Side-chain changes in a minibinder for a MarR family regulator

The target is a DNA-binding MarR family transcriptional regulator from Kribbella.

Target sequence: MNVAEELRYLILAIQREGNRLLAAELRPLGLTPSQAEVLRVLRDHGPLTLSALGGMLVCETGNSPSRLVDRLVTQGLVQRDTDPDDRRYLALSLTAEGKALSKRIVAAEDALHDAIDQLVAGQPVDETITTLRAVASAFPAGQALARRLAAQEG

Starting minibinder: MTEEELEARIAELAEKMAETRRKMIQAFDDGDDEKTDEFQAQGKIFRAQSKEANDQLVAVRRAAQ

In silico complex, binder last:
């Protein structure tokens, strides 16, 4: 097995298990990973237009998240506000219920992140992150992650 | 700190992080927003300490080679 093949299978194995664990942690909340990501992005970076939100999503790239947002609005977790000076502008933000639930989502994600921390204990994880960022920068999902990281600094 | 001391520190922090997460979830379920925020902030502190300990462990292992 060459390096590229091994890397491909390692990423696949880790993603499949990570997604399974995250989905299990979110199930009691009635949320999918994609729904949780929207709530987290709006918590951290909202208010946002639909286009700006879509550019920050790793789970749902390549398509507009409008159906996903519509469901969250119907559930009372996300609200749409128009600028009174420009009715074409729609800002998405969390409702009070959405803000509260976003705190619980952090706990669900931290259960996974704590498990990852234990698995990488003693390993030079920062070097791995550097390599993975360089590879991911070529793809829409990695660029969405980079936008989120840049917004946190700024 | 020795490799063994750093490994024990990381294990201790993992237990504290798990306990803090359980307390945060309970506070959330109780509707106690203030305690929810306090436990969430405490968890971030333990996670930062865990990262620091892990960086030291990596450095100690490299120096021993």
């Amino acid at each position: 097995m060459n390096v590229a093949e091994e890397l491909r299978y390692l990423i696949l194995a880790i993603q499949r298990e990570g997604n399974r664990l995250l989905a299990a942690e979110l199930r009691p909340l009635g949320l999918t990973p994609s729904q949780a990501e929207v709530l987290r992005v709006l918590r951290d970076h909202g208010p946002l237009t639909l286009s700006a939100l879509g550019g920050m999503l790793v789970c749902e790239t390549g398509n507009s998240p409008s159906r996903l947002v519509d469901r969250l609005v119907t559930q009372g977790l996300v609200q749409r506000d128009t600028d009174p000076d420009d009715r074409r502008y729609l800002a998405l933000s969390l409702t009070a219920e959405g803000k509260a639930l976003s705190k619980r989502i952090v706990a669900a994600e931290d259960a996974l992140h704590d498990a990852i921390d234990q698995l990488v204990a003693g390993q030079p994880v920062d070097e791995t992150i550097t390599t993975l960022r360089a590879v991911a920068s070529a793809f829409p999902a990695g660029q969405a992650l980079a936008r989120r990281l840049a917004a946190q600094e700024g | 700190m020795t490799e063994e001391e750093l490994e024990a520190r990381i294990a201790e922090l993992a237990e504290k992080m798990a306990e803090t997460r359980r307390k945060m979830i309970q506070a959330f379920d109780d509707g106690d927003d203030e305690k929810t925020d306090e436990f969430q902030a405490q968890g971030k502190i333990f996670r930062a300490q865990s990262k620091e300990a892990n960086d030291q462990l990596v450095a100690v292992r490299r120096a021993a080679q």

Every structure and outcome here is computed, with no affinity measurement behind it.

The first step, M17I in the binder's first helix, is predicted to bind more tightly than the starting design. Isoleucine rests against the target's Asp114, as methionine did. Elsewhere, the binder's Arg47 settles against target Asp110 and leaves His113, while binder Arg21 and Thr36 lose contact with target Ala107 and Lys103, respectively. A shorter, stiffer side chain may suit this spot, though the contacts offer no clear explanation. This design becomes the running best.

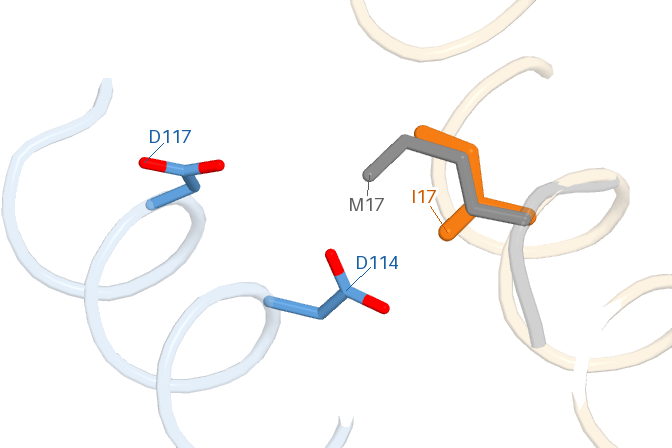
M17I near target Asp114 and Asp117, with the old side chain gray, the new one orange and target residues blue. Only one of the repeated predictions is pictured each time, with dashes for its possible hydrogen bonds; the text follows the consensus of the predictions, so the two can differ.

Next comes R21P, which the calculation strongly disfavors. The binder's Arg21 lies against Asp110 and Ala111 on a target helix and forms a salt bridge with Asp114. With proline, the binder cannot be placed reliably. Proline removes the positive charge and disrupts helical hydrogen bonding, and either could be responsible. Arg21 stays.

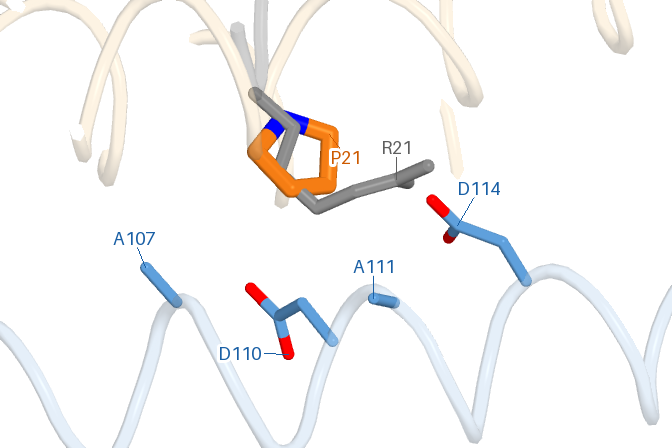
R21P with target Ala107, Asp110, Ala111 and Asp114.

With L57E, in the second helix, the binder is predicted to bind more weakly. Leucine covers Gly122 in a target loop, whereas glutamate only grazes it. Glycine leaves the backbone exposed and offers no charged partner, so a nonpolar side chain probably makes the better cover. The change is dropped.

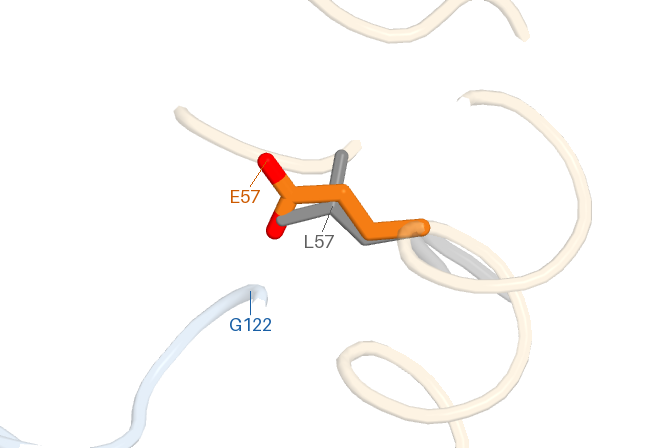
L57E beside target Gly122.

The change M24E is predicted to be deleterious. In the binder's first helix, Met24 lies across the target's Lys103 and Ala107, and glutamate makes little contact with either. A nearby lysine does not guarantee a salt bridge: this position seems to use the hydrocarbon portion of Lys103, together with the alanine's methyl group. Methionine is retained.

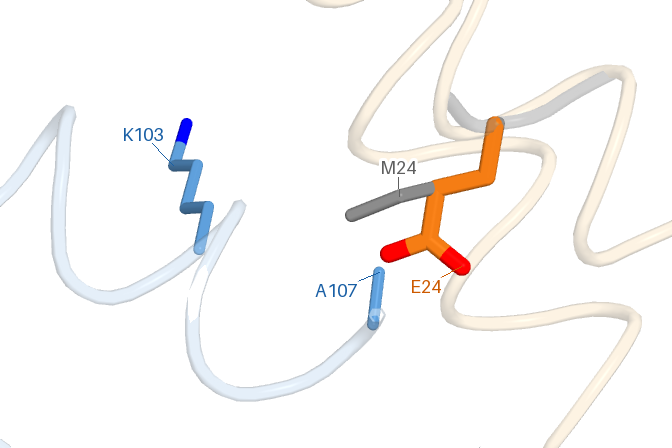
M24E with target Lys103 and Ala107.

Toward the end of the second helix, R61Y is predicted to be neutral. The binder's arginine donates a hydrogen bond to the backbone of target Gly122, and tyrosine leans against that same residue instead. One kind of contact apparently substitutes for the other. The running best keeps Arg61.

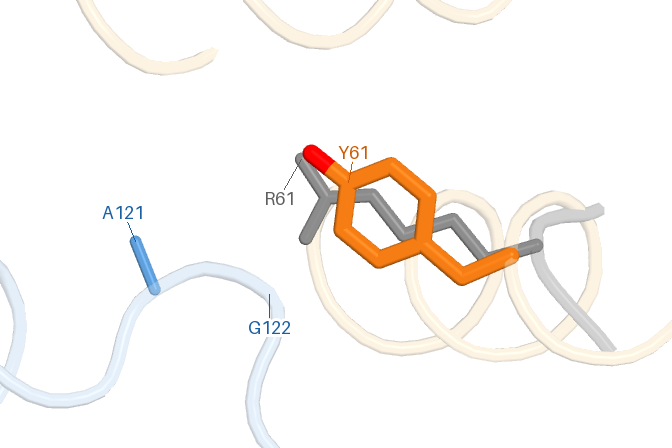
R61Y near target Ala121 and Gly122.

The following step, D37G, is disfavored by the calculation. Asp37, in the binder's second helix, forms a salt bridge with target Lys103, while glycine has no lasting contact with the target. Losing the charge pair is the likely cost, and glycine's flexibility may also loosen the helix. Aspartate remains.

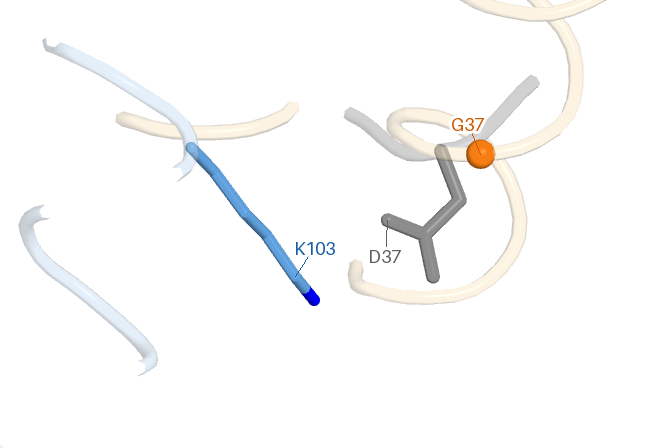
D37G opposite target Lys103.

Made together, D33E and D55Q are predicted to be beneficial. Both are in the binder's second helix. Position 33 has no persistent target contact with either side chain. Asp55 sits close to the target's Asp126, and neutral glutamine removes that meeting of negative charges without yet forming a stable contact. The salt bridge from binder Lys51 to target Asp126 also disappears. Relief of repulsion is a plausible explanation, but neither change is tested alone, so the credit belongs to the pair. Both enter the running best.

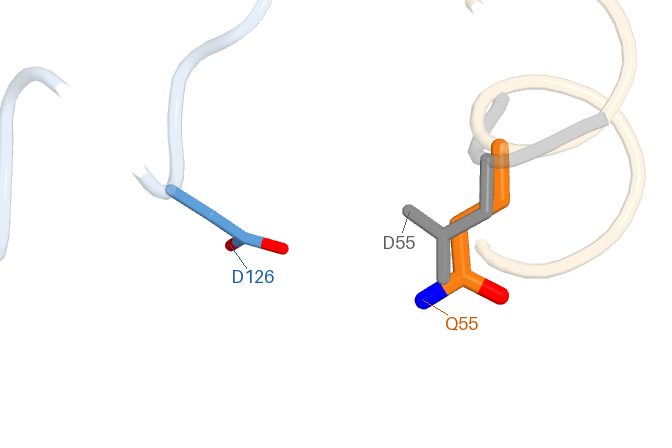
D55Q near target Asp126.

The binder carrying R21K is predicted to bind much more weakly. Arginine's contacts with target Asp110, Ala111 and Asp114 give way to a complex with no dependable arrangement. Lysine keeps the positive charge and is comfortable in helices, so those properties alone seem insufficient. Considering proline as well, the position probably depends on arginine's reach and its flat guanidinium group, which can donate several hydrogen bonds. Arg21 is kept.

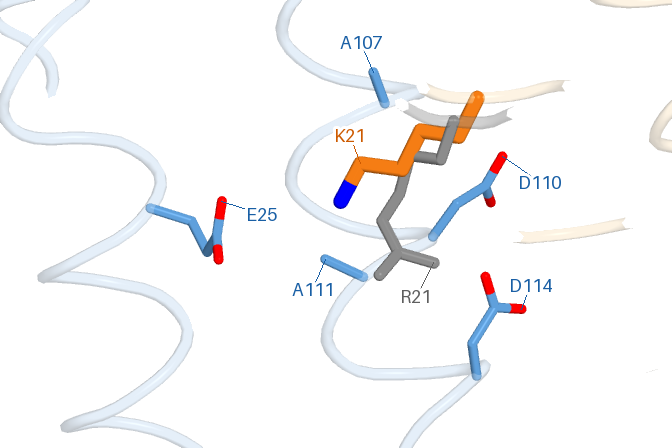
R21K with target Glu25, Ala107, Asp110, Ala111 and Asp114.

The calculation favors Q40L, in the second helix. In the running best, the binder's Gln40 only brushes target Arg43 and Val106. Leucine sits properly against Val106, a nonpolar match that plausibly explains the gain. Other contacts shift too: binder Thr36 returns to target Lys103, and binder Gln55 forms a hydrogen bond with target Asp126. Meanwhile, binder Ala14 and Phe28 lose touch with target Gln118 and Ala100, respectively. Leu40 is carried forward.

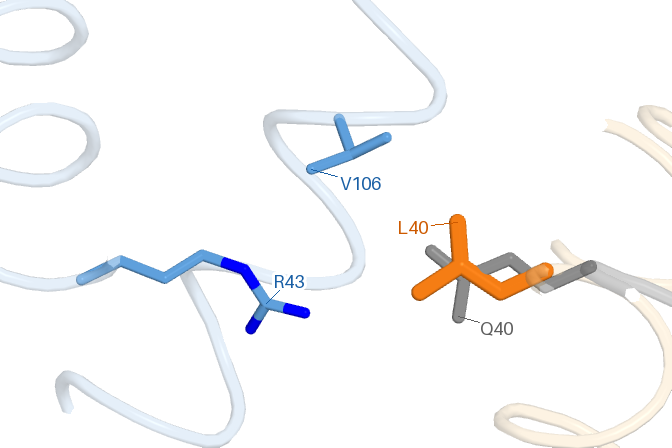
Q40L with target Arg43 and Val106.

For M24I, the prediction is weaker binding. Isoleucine keeps the contact with target Ala107 but lacks methionine's contact with Lys103, and the neighboring binder residue Ile25 loses its own hold on Ala107. Being nonpolar is apparently not enough here. Methionine's long, flexible chain seems better able to span both target residues, and it stays.

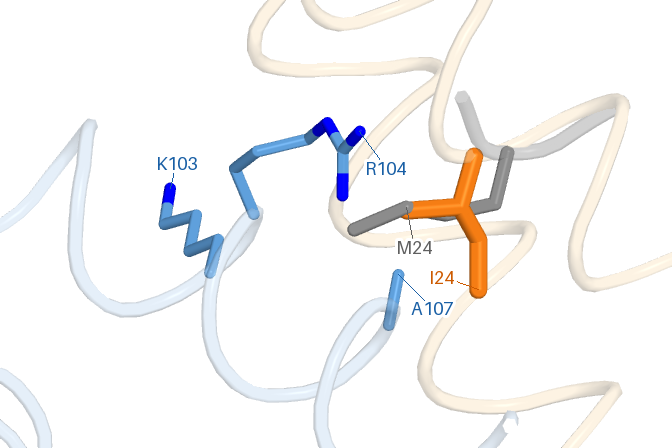
M24I with target Lys103, Arg104 and Ala107.

The pair I25T and L57R is strongly disfavored by the calculation. In the binder, Ile25 rests on target Arg104 and Ala107, and Leu57 covers target Gly122. After both changes, the binding arrangement is too uncertain to interpret. Each swaps a nonpolar contact for a polar or charged side chain, but their separate costs are unknown. Neither is adopted.

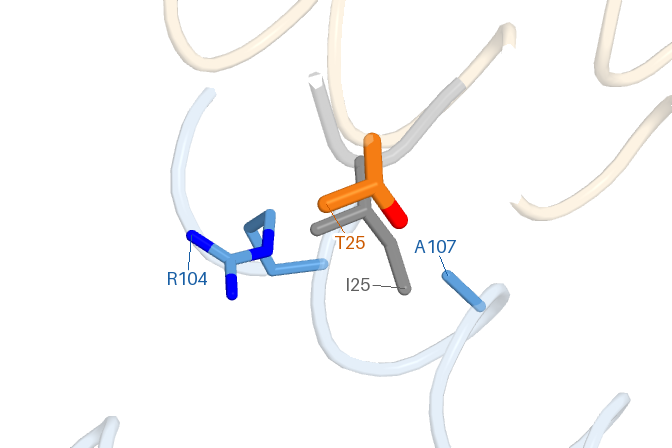
I25T, one of the two changes, near target Arg104 and Ala107.

Combining R47Q with L57A gives a design predicted to bind far more weakly. From the binder's second helix, Arg47 forms salt bridges with target Asp110 and Asp114, which neutral glutamine cannot reproduce. Alanine also offers much less surface than leucine for covering target Gly122. No trustworthy placement emerges, and either loss could be the main cause. The running best is unchanged.

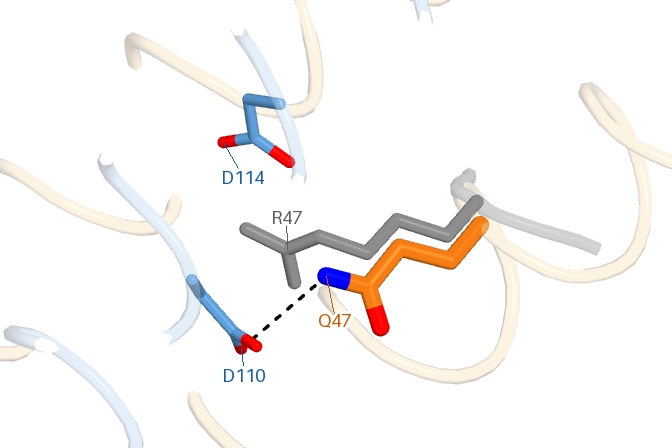
R47Q, one of the two changes, with target Asp110 and Asp114.

The single change T36D is predicted to be highly deleterious. The binder's Thr36 nestles against target Lys103, but with aspartate the modelled complex is unreliable, leaving no new contacts to read. Perhaps threonine's methyl group matters, or a second acid beside the binder's Asp37 is poorly tolerated. Threonine is retained.

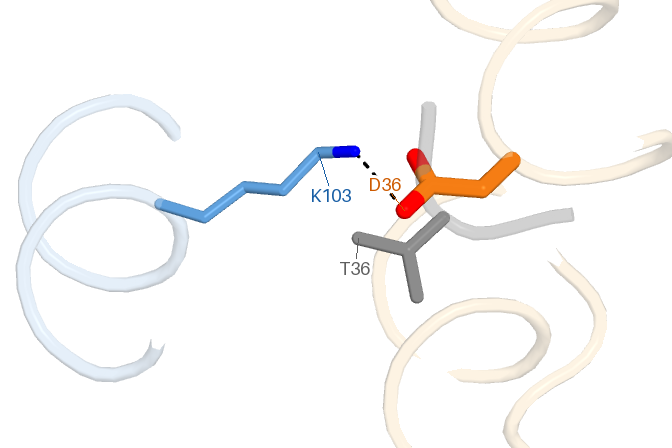
T36D beside target Lys103.

The calculation heavily disfavors I25W together with L40A. Tryptophan still meets target Arg104 and Ala107, as isoleucine did, but alanine gives up leucine's contact with target Val106. The binder's Met24 and Thr36 both lose target Lys103, and binder Arg21 no longer lies against target Asp110. The bulky ring may push the helices apart, the small alanine may leave a gap, or both may happen. Both changes are discarded.

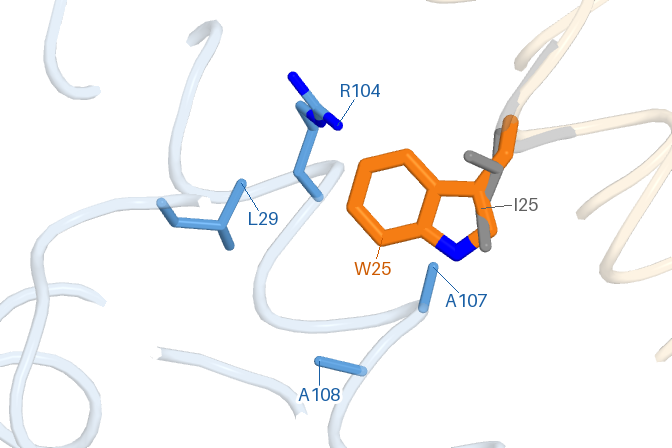
I25W, one of the two changes, among target Leu29, Arg104, Ala107 and Ala108.

With M24D, predicted binding is much weaker. Aspartate loses methionine's contact with target Lys103 and scarcely reaches Ala107. Glutamate and isoleucine also fall short at this position, and all three results fit a need for both length and nonpolar character. Aspartate has neither, which may explain its larger penalty. Met24 remains.

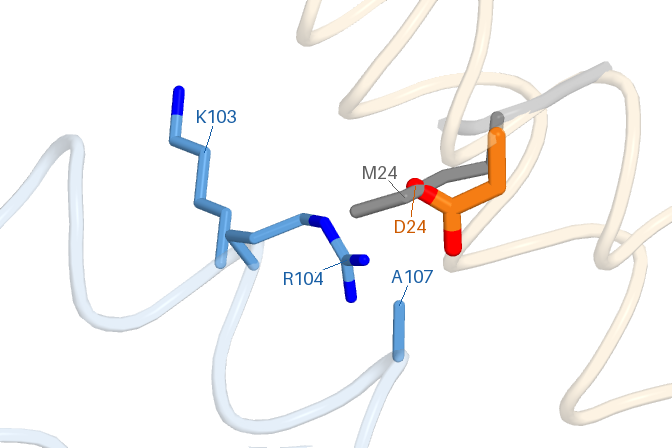
M24D with target Lys103, Arg104 and Ala107.

The change D37Y is predicted to be severely deleterious. Tyrosine cannot form aspartate's salt bridge with target Lys103, and the binder's placement becomes uncertain. As with glycine, the missing negative charge probably matters, and the large ring may add crowding. Asp37 is kept.

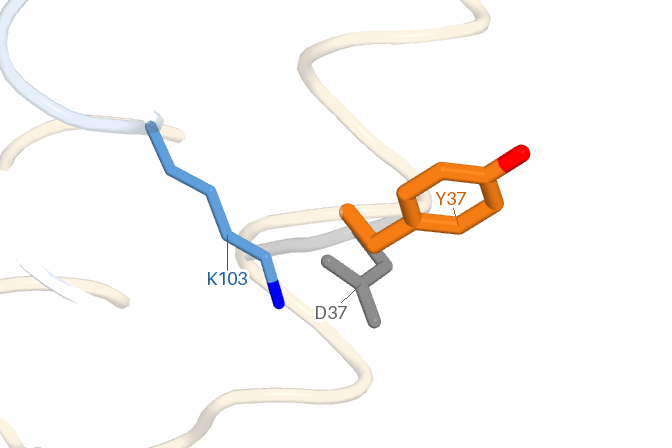
D37Y opposite target Lys103.

The step I17V makes essentially no difference to predicted binding. Valine rests against target Asp114 just as isoleucine does, and the binder's Ala14 regains contact with target Gln118. Either branched side chain seems adequate, and the running best keeps Ile17.

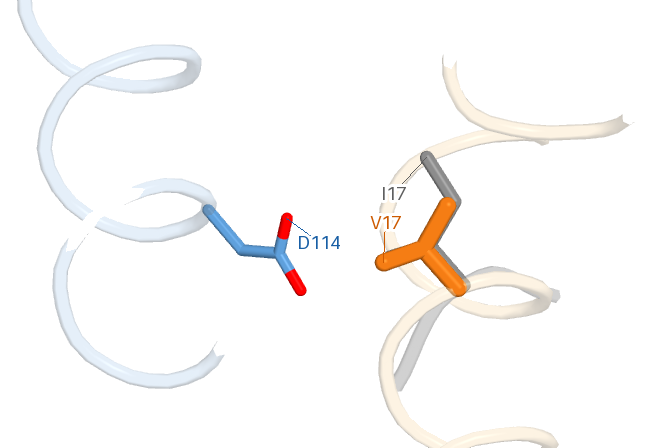
I17V beside target Asp114.

The best design overall carries M17I, D33E, Q40L and D55Q. It is predicted to bind much more tightly than the starting design, and its interface is modelled with confidence.

Final minibinder: MTEEELEARIAELAEKIAETRRKMIQAFDDGDEEKTDEFLAQGKIFRAQSKEANQQLVAVRRAAQ

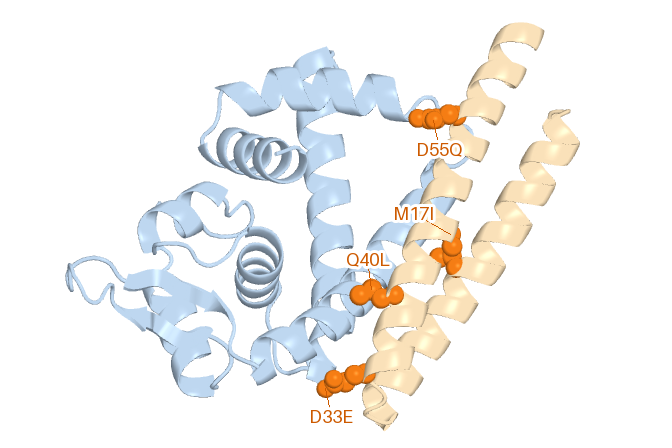
The final complex, with the target pale blue, the binder pale orange and side chains that differ from the start as orange spheres.

The predictions favor a binder that matches the charges along one target helix and covers the nonpolar surface between them. The target's acidic Asp110 and Asp114 are met by binder Arg21 and Arg47. Even lysine is a poor substitute at position 21, while the evidence for Arg47 comes from its salt bridges and a paired change. Target Lys103 is best served by three binder residues: Asp37 for its charge, with Thr36 and the long, nonpolar Met24 alongside. The calculation also favors binder Leu40 against target Val106, and isoleucine, or equally valine, at binder position 17. Binder Ile25 and Phe28 cover target Arg104, although neither is varied alone.

At the target's loop, the predictions favor leucine at binder position 57 over Gly122, with arginine or tyrosine acceptable at 61. Neutral Gln55 facing target Asp126 is favored in combination with Glu33. Binder Asn54, Val58 and Arg62 also make contacts in this region but remain untested. The changes to avoid, by these predictions, are replacing Arg21, removing the charge at 37, shortening Met24, and placing acids at binder positions 24, 36 or 57, even where a target lysine lies close by.